# Fitting a helical minibinder to a PemK/MazF toxin

How does a binder cover a greasy patch that has negative charges at its edges? That is the problem posed by this site on a type II toxin-antitoxin system PemK/MazF family toxin from Sphingomonas.

The target sequence is: MALTRGDVVLVAEGKPRPVVIIQSDSLPTPDAVLICPLTSFLIDAPIYRPTIGPSATNGLIVTSQLMLDRVTPARRTRIDRAIGRLSDPDMERLALALIVLLDLVG

The starting binder, 80 residues long, is: GRRARRRRNRRMLRIFQGRRRFLLRQKRKTLAYLERLRASGKNTRATRRKIKLGRALVAYINELIAIVSARIAEFKRLLA

Predicted starting complex, target first:
């Protein structure tokens, strides 16, 4: 399965859960890929839980949050299928939020 | 009851005030980074891309500050 940064995919860890592929396409790794989970359980944490609205393009059915505090590897064998892609603006928000969360400016 | 709600609201106020201070630090760092790029005098494609990213980051941080500031104001009103 070809996986591209920005893909929204289902990971089979018991109940299928949506995640976003966040790892650079320029650095393929053989066993796993870095992902950001999505959740429909919304909390009041705008710095590390940005909100993503549902769309046909991203494949989400309900308002969801990016779980930037839960970035983790997912085994490629556990990725079931792609359901959509984040828009370019939403991927930019994700990247900017990671810069803030991880204190990467310096 | 009322006392428990006020305790939660005070705790939430302190949390969000801390979040606002964190965001202000990130904004200051980003502005300083942008100033270093401008002061370098370089007008390369790489430098222009970094400036664009830094400006987008400042704009995003300002959006977060607005959200967090609105929450702080709400908690202050609830505690008044």
């Amino acid at each position: 399965m070809a996986l591209t940064r920005g893909d929204v995919v289902l990971v089979a860890e018991g109940k299928p859960r949506p995640v976003v592929i966040i790892q650079s396409d320029s650095l393929p790794t053989p066993d796993a890929v870095l992902i950001c989970p999505l959740t429909s359980f919304l909390i009041d944490a705008p710095i590390y839980r940005p909100t993503i609205g549902p769309s046909a393009t991203n494949g989400l059915i309900v308002t969801s949050q990016l779980m930037l505090d839960r970035v983790t590897p997912a085994r490629r064998t556990r990725i079931d299928r792609a359901i959509g892609r984040l828009s370019d603006p939403d991927m930019e928000r994700l990247a900017l939020a990671l810069i803030v969360l991880l204190d990467l400016v310096g | 009851g009322r006392r428990a709600r006020r305790r939660r609201n005070r705790r939430m106020l302190r949390i969000f005030q801390g979040r606002r201070r964190f965001l202000l630090r990130q904004k200051r760092k980003t502005l300083a980074y942008l100033e270093r790029l401008r002061a370098s005098g370089k007008n390369t494609r790489a430098t222009r891309r970094k400036i664009k990213l830094g400006r987008a980051l400042v704009a995003y941080i300002n959006e977060l500050i607005a959200i967090v500031s609105a929450r702080i104001a709400e908690f202050k009103r609830l505690l008044a």

A target helix presents Leu96, Ala97, Ile99 and Val100, with Arg93 nearby. One target loop adds Asp44, Pro46 and Ile47, and another Asp103, Val105 and Gly106. The binder meets this surface with two helices. The structures and the effect of each replacement are inferred by computation, not measured.

## 1. F16L

Phe16, on the binder's first helix, rests against target Asp44. What happens when leucine takes its place?

The replacement is predicted to weaken binding and is dropped. Leu16 makes no lasting contact with the target, probably because it lacks the ring's reach.

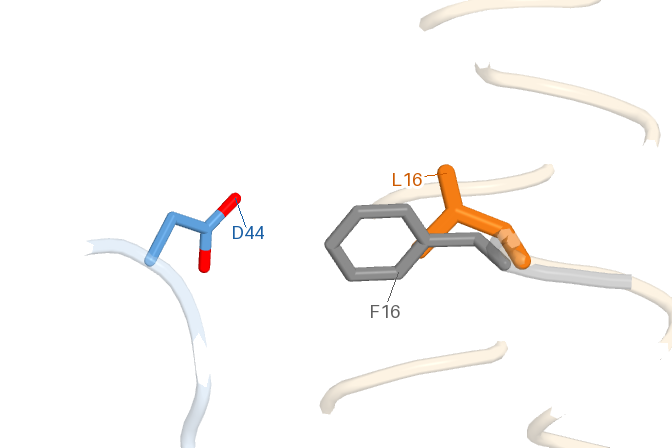
F16L beside target Asp44, with the old side chain gray, the new one orange and target residues blue. Here and below, any dashes link polar atoms that lie close in one sampled model; the text counts only contacts that most of the models share.

## 2. L23R

Farther along that helix, binder Leu23 lies against target Ile47. How does arginine fare here?

It is expected to reduce affinity sharply, so leucine stays. No reliable bound arrangement emerges, and the likely difficulty is placing a charge against a hydrocarbon surface.

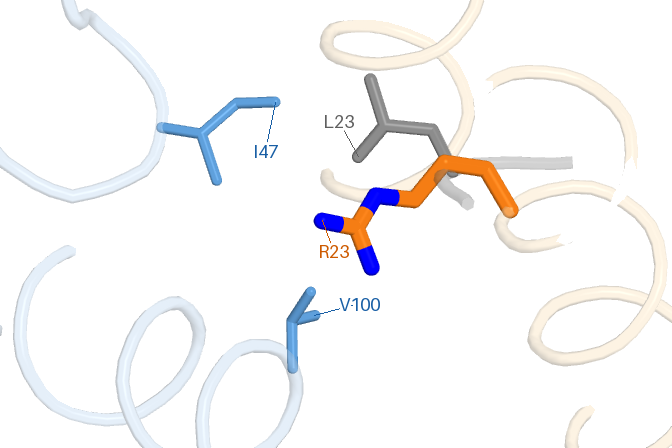
L23R with target Ile47 and Val100.

## 3. K29S

Binder Lys29 forms a salt bridge with target Asp103 and leans on target Val105 and Gly106. What does a short serine do?

Predicted binding weakens, and lysine is retained. Ser29 only grazes the valine and glycine. Binder Arg25 now pairs with the aspartate, but apparently cannot make up for the lysine's charge and packing.

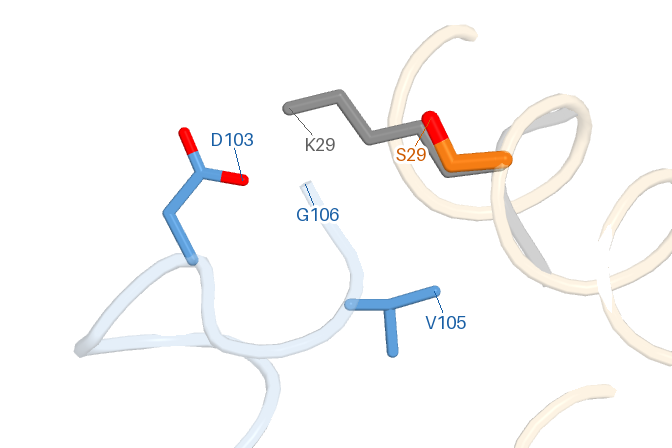
K29S with target Asp103, Val105 and Gly106.

## 4. L23F

What if binder Leu23, against target Ile47, becomes the larger, aromatic phenylalanine?

This design is predicted to bind far more weakly and is set aside. Phe23 touches target Ile47 and Val100, but binder Arg19 and Phe22 lose that isoleucine, and binder Phe16 loses target Asp44. Despite some gains elsewhere, the ring seems to displace its neighbors.

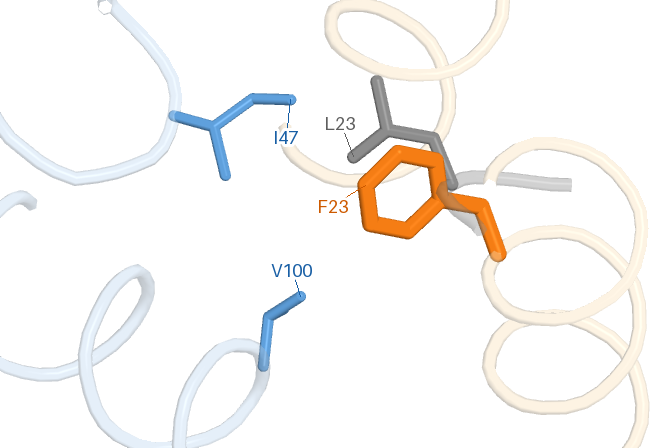
L23F with target Ile47 and Val100.

## 5. F22L

Binder Phe22 spans target Ile47 and Val100. How does leucine compare?

The replacement is predicted to be harmless, but brings no gain and is not kept. Leu22 has no persistent target contact. Binder Gln26, however, now touches target Val100 and hydrogen-bonds to its backbone, which may compensate.

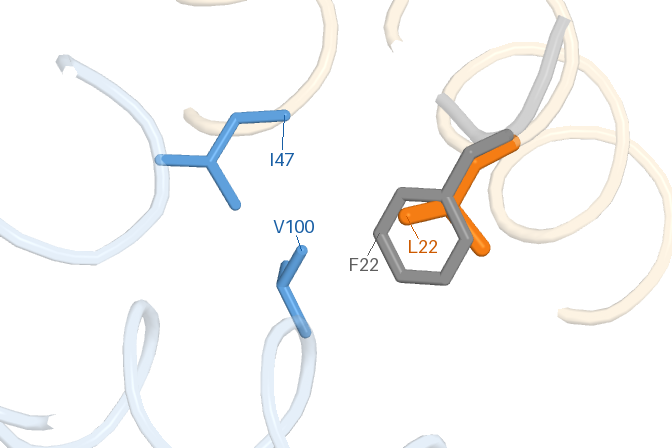
F22L with target Ile47 and Val100.

## 6. R71E

On the binder's second helix, Arg71 forms a salt bridge with target Asp44. What follows from reversing its charge?

Expected affinity falls steeply, so arginine remains. Glu71 sits close to the aspartate, which also loses its contact with binder Phe16. Exchanging attraction for repulsion is the likely cause.

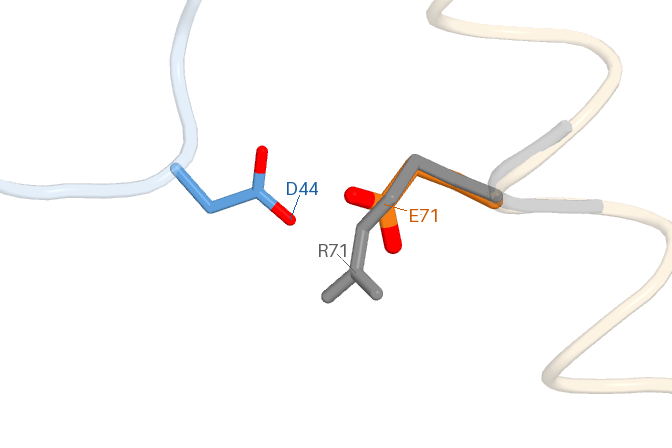
R71E with target Asp44.

## 7. F22H

Suppose binder Phe22, lying on target Ile47 and Val100, becomes histidine. What does this different ring do?

It is predicted to be harmful and is discarded. His22 only brushes target Val100, although binder Gln26 and Tyr60 gain contacts there. Since leucine is tolerated, lost packing alone is a poor explanation; histidine's polarity may be costly beside this nonpolar patch.

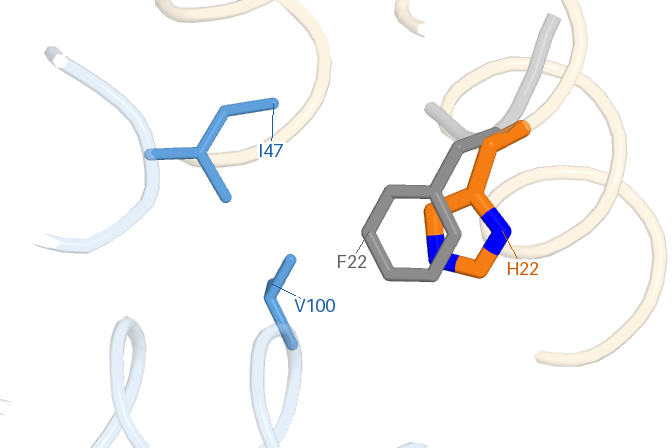
F22H with target Ile47 and Val100.

## 8. L53A

Leu53, on the binder's second helix, makes only glancing contact with target Leu96. What comes of trimming it to alanine?

The replacement is predicted to weaken binding greatly and is rejected. Ala53 still skims the same residue, so the contacts do not explain the loss. Perhaps leucine supports the binder's own helix packing.

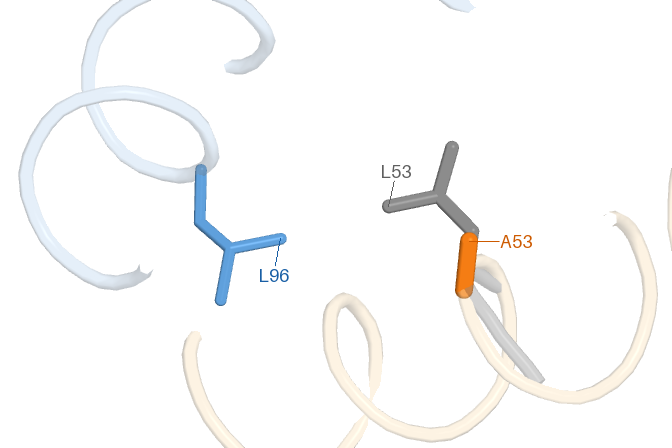
L53A with target Leu96.

## 9. Y33M

Tyr33, on the binder's first helix, just reaches target Val105. How does flexible methionine fare?

It is expected to enhance affinity, making this the best design so far, and Y33M is carried forward. Met33 has no consistent contact with the target, so the interface offers no clear reason for the gain.

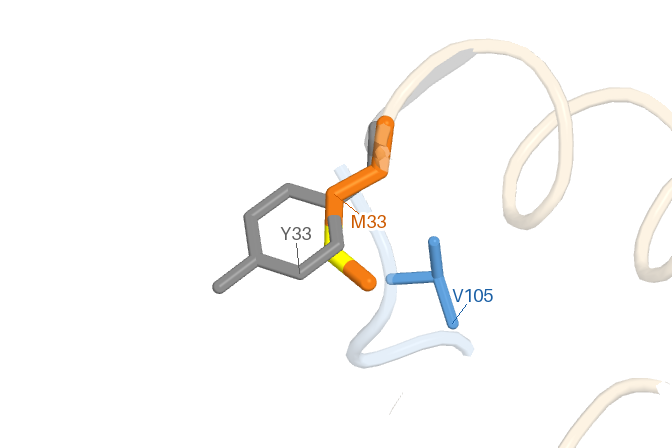
Y33M with target Val105.

## 10. Y60L

Binder Tyr60 covers Leu96 and Ala97 on the target helix. What changes with leucine?

Binding is predicted to weaken, so tyrosine stays. Leu60 touches both residues, and binder Glu63 gains a salt bridge with target Arg93. The contacts leave the loss unexplained, though a broad ring may cover this surface more fully.

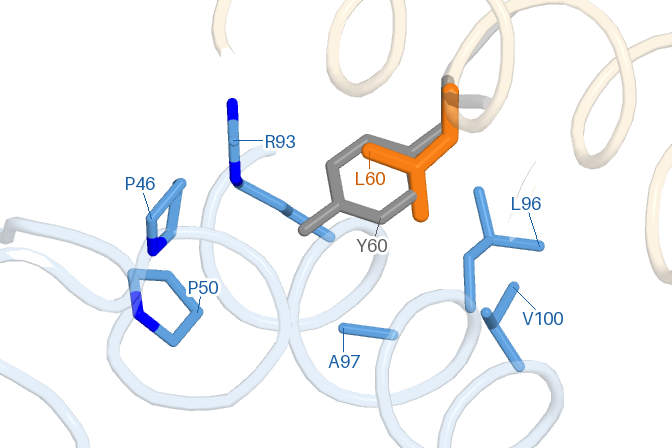
Y60L with target Pro46, Pro50, Arg93, Leu96, Ala97 and Val100.

## 11. F22Y

Binder Phe22 offers target Ile47 and Val100 a bare aromatic ring. What does adding a hydroxyl do?

The replacement is predicted to strengthen binding and joins Y33M in the best design so far. Tyr22 gives up the isoleucine contact, but lies against target Val100 and hydrogen-bonds to its backbone. Binder Lys29 also bonds to the backbone of target Val105, and binder Tyr60 reaches target Arg93. Unlike histidine, tyrosine seems long enough to find a partner for its polar group.

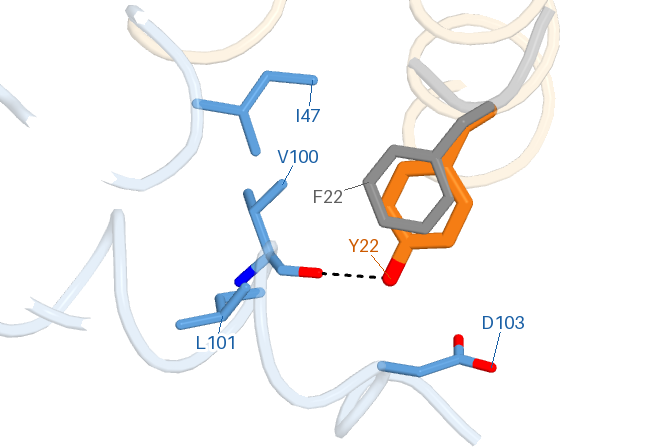
F22Y with target Ile47, Val100, Leu101 and Asp103.

## 12. R19D

Binder Arg19 touches target Ile47 and now hydrogen-bonds to the backbone of target Asp44. What happens with a short, negative aspartate?

This replacement is predicted to be helpful, and the best design so far takes it on. Asp19 keeps the isoleucine contact and binder Phe16 gains target Pro46, although the backbone bonds from binder positions 19 and 29 disappear. A shorter side chain may let the helix settle against the loop.

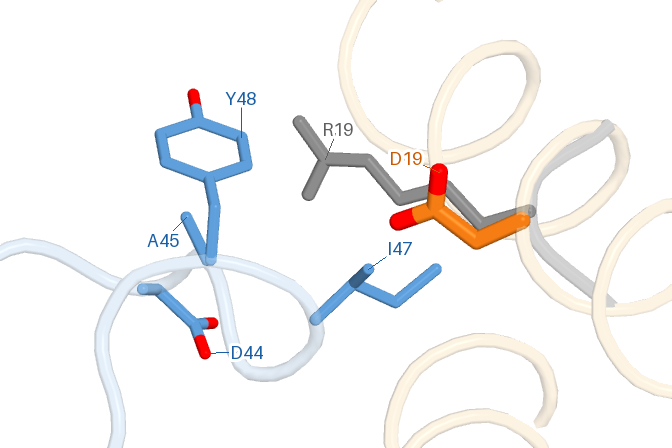
R19D with target Asp44, Ala45, Ile47 and Tyr48.

## 13. L23I

Binder Leu23 still sits on target Ile47. How does its isomer, isoleucine, compare?

Expected affinity hardly moves, and leucine is kept. Ile23 holds the same contact, while binder Arg71 loses some packing against target Asp44. Taken with the arginine and phenylalanine results, this suggests a space suited to a medium-sized aliphatic side chain.

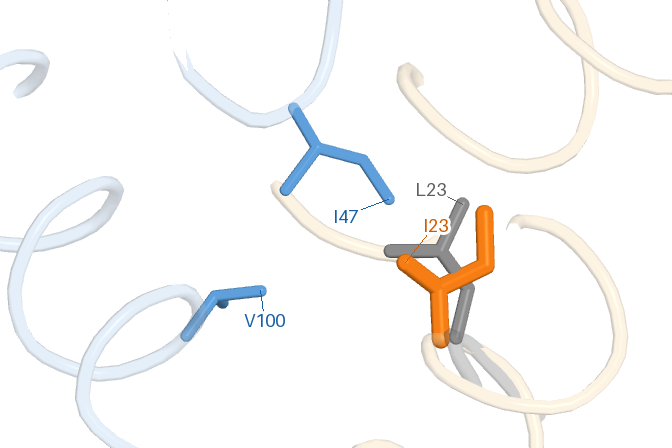
L23I with target Ile47 and Val100.

## 14. R25Y

In the best design so far, binder Arg25 forms a salt bridge with target Asp103. What if it becomes uncharged tyrosine?

Predicted binding is about the same, and the replacement is not adopted. Tyr25 rests on the aspartate and hydrogen-bonds to it, plausibly a fair exchange while binder Lys29 supplies a positive charge nearby.

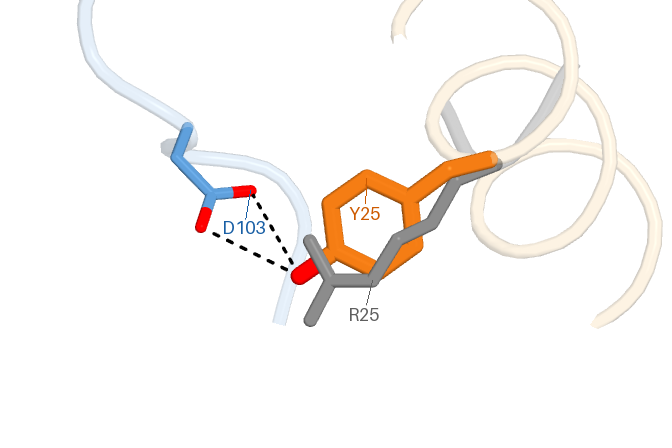
R25Y with target Asp103.

## 15. V68W

Val68, on the binder's second helix, scarcely meets target Pro46. What does a much larger tryptophan do?

It is expected to reduce affinity severely, so valine remains. Trp68 reaches target Pro46 and Ile47, but binder Phe16 and Asp19 lose their hold on that loop. As with L23F, added bulk appears to crowd out existing contacts.

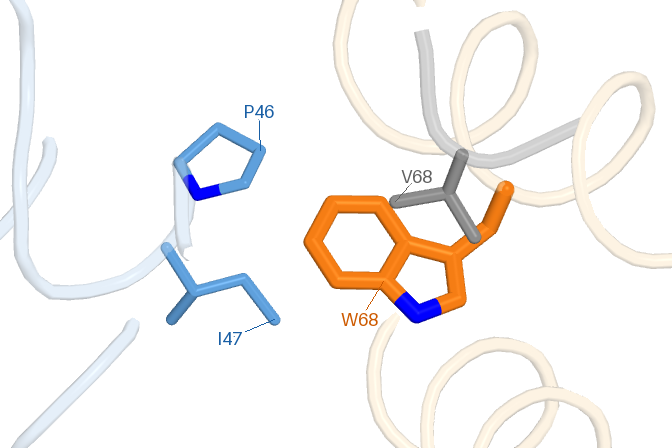
V68W with target Pro46 and Ile47.

## 16. Q26T

Binder Gln26 hydrogen-bonds to target Asp103. What follows from shortening it to threonine?

The replacement is predicted to be harmless, without an advantage that would carry it forward. Thr26 loses the bond and lightly brushes target Val105. Binder Arg25 and Lys29 probably give the aspartate enough partners already.

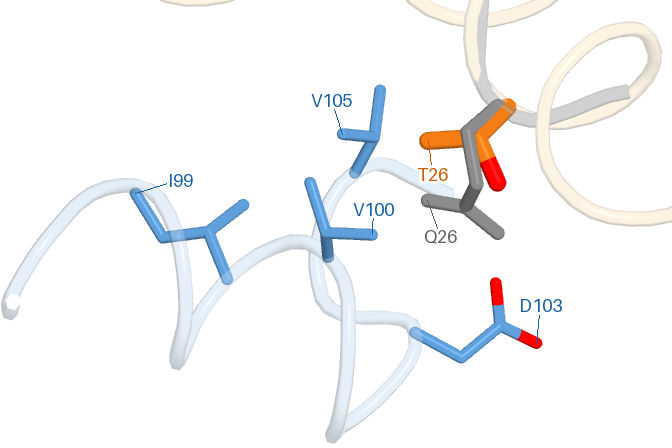
Q26T with target Ile99, Val100, Asp103 and Val105.

## 17. T30M

Binder Thr30 has only a faint contact with target Val105. How does the longer methionine fare?

This design is predicted to bind more weakly and is dropped. Met30 does settle against the valine, and binder Gln26 adds packing against target Asp103. These added contacts do not account for the decline.

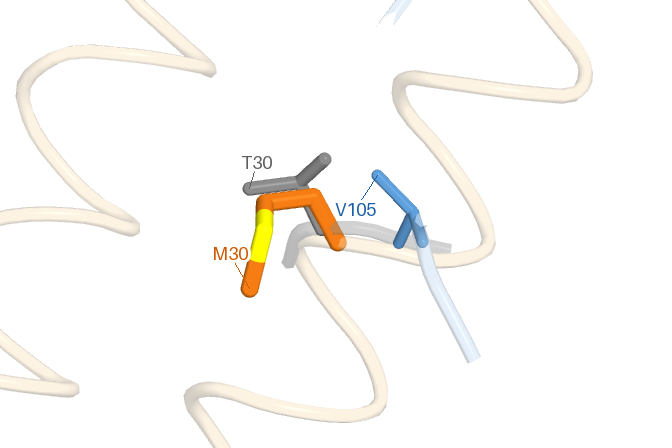
T30M with target Val105.

## 18. L64F

Binder Leu64 rests on target Pro46. What happens when phenylalanine faces the proline instead?

The replacement is predicted to be very harmful, so leucine stays. Phe64 keeps the proline contact, but binder Tyr60 trades target Arg93 for Val100, and binder Glu63 pairs with that arginine. The ring may force the second helix into a poorer fit.

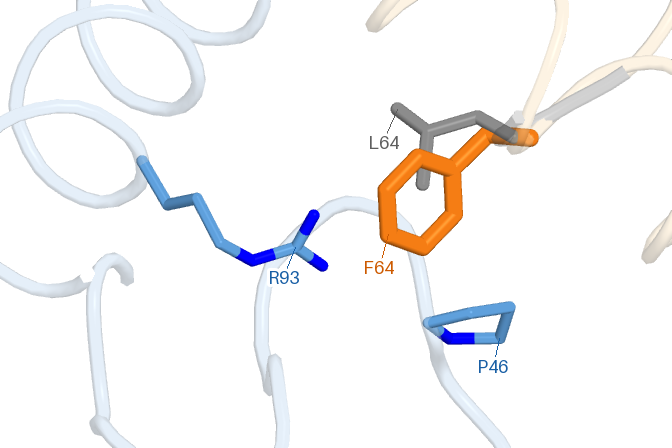
L64F with target Pro46 and Arg93.

## What this target wants

The best design overall is R19D+F22Y+Y33M. Its interface is modelled with confidence, and it is predicted to bind far more strongly than the starting binder.

Its sequence is: GRRARRRRNRRMLRIFQGDRRYLLRQKRKTLAMLERLRASGKNTRATRRKIKLGRALVAYINELIAIVSARIAEFKRLLA

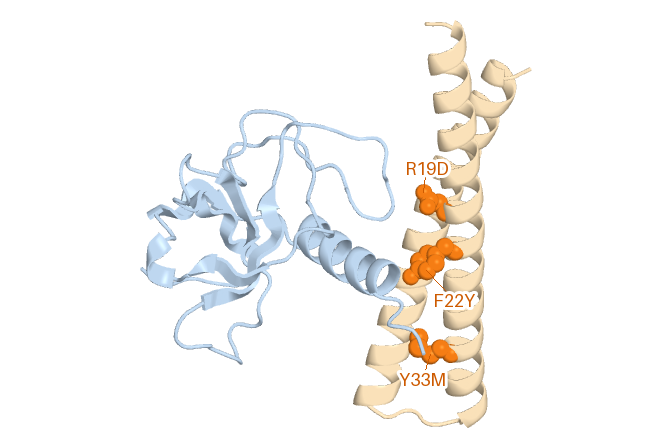
The whole final complex, with the target pale blue, the binder pale orange and the side chains of R19D+F22Y+Y33M as orange spheres.

The predictions favor a closely fitted nonpolar center. Binder Ala56, Leu57, Tyr60 and Ile61 cover the target helix, while binder Phe16, Leu23, Leu64 and Ile67 meet the target loop around Pro46 and Ile47. In the binder, rings fare better than leucine at 16 and 60, leucine or isoleucine suits 23, and tyrosine at 22 combines packing with hydrogen bonds to the backbone of target Val100 and Leu101.

At the edges, the predictions favor positive partners for the acids: binder Arg71 for target Asp44, and binder Lys29 for target Asp103. Binder positions 25 and 26 look more forgiving. Aspartate at 19, methionine at 33 and leucine at 53 are also preferred in the binder, for reasons the direct contacts do not settle.

The binder replacements to avoid, by these predictions, are extra bulk at 23, 30, 64 and 68, arginine at 23, histidine at 22, and a negative charge at 71.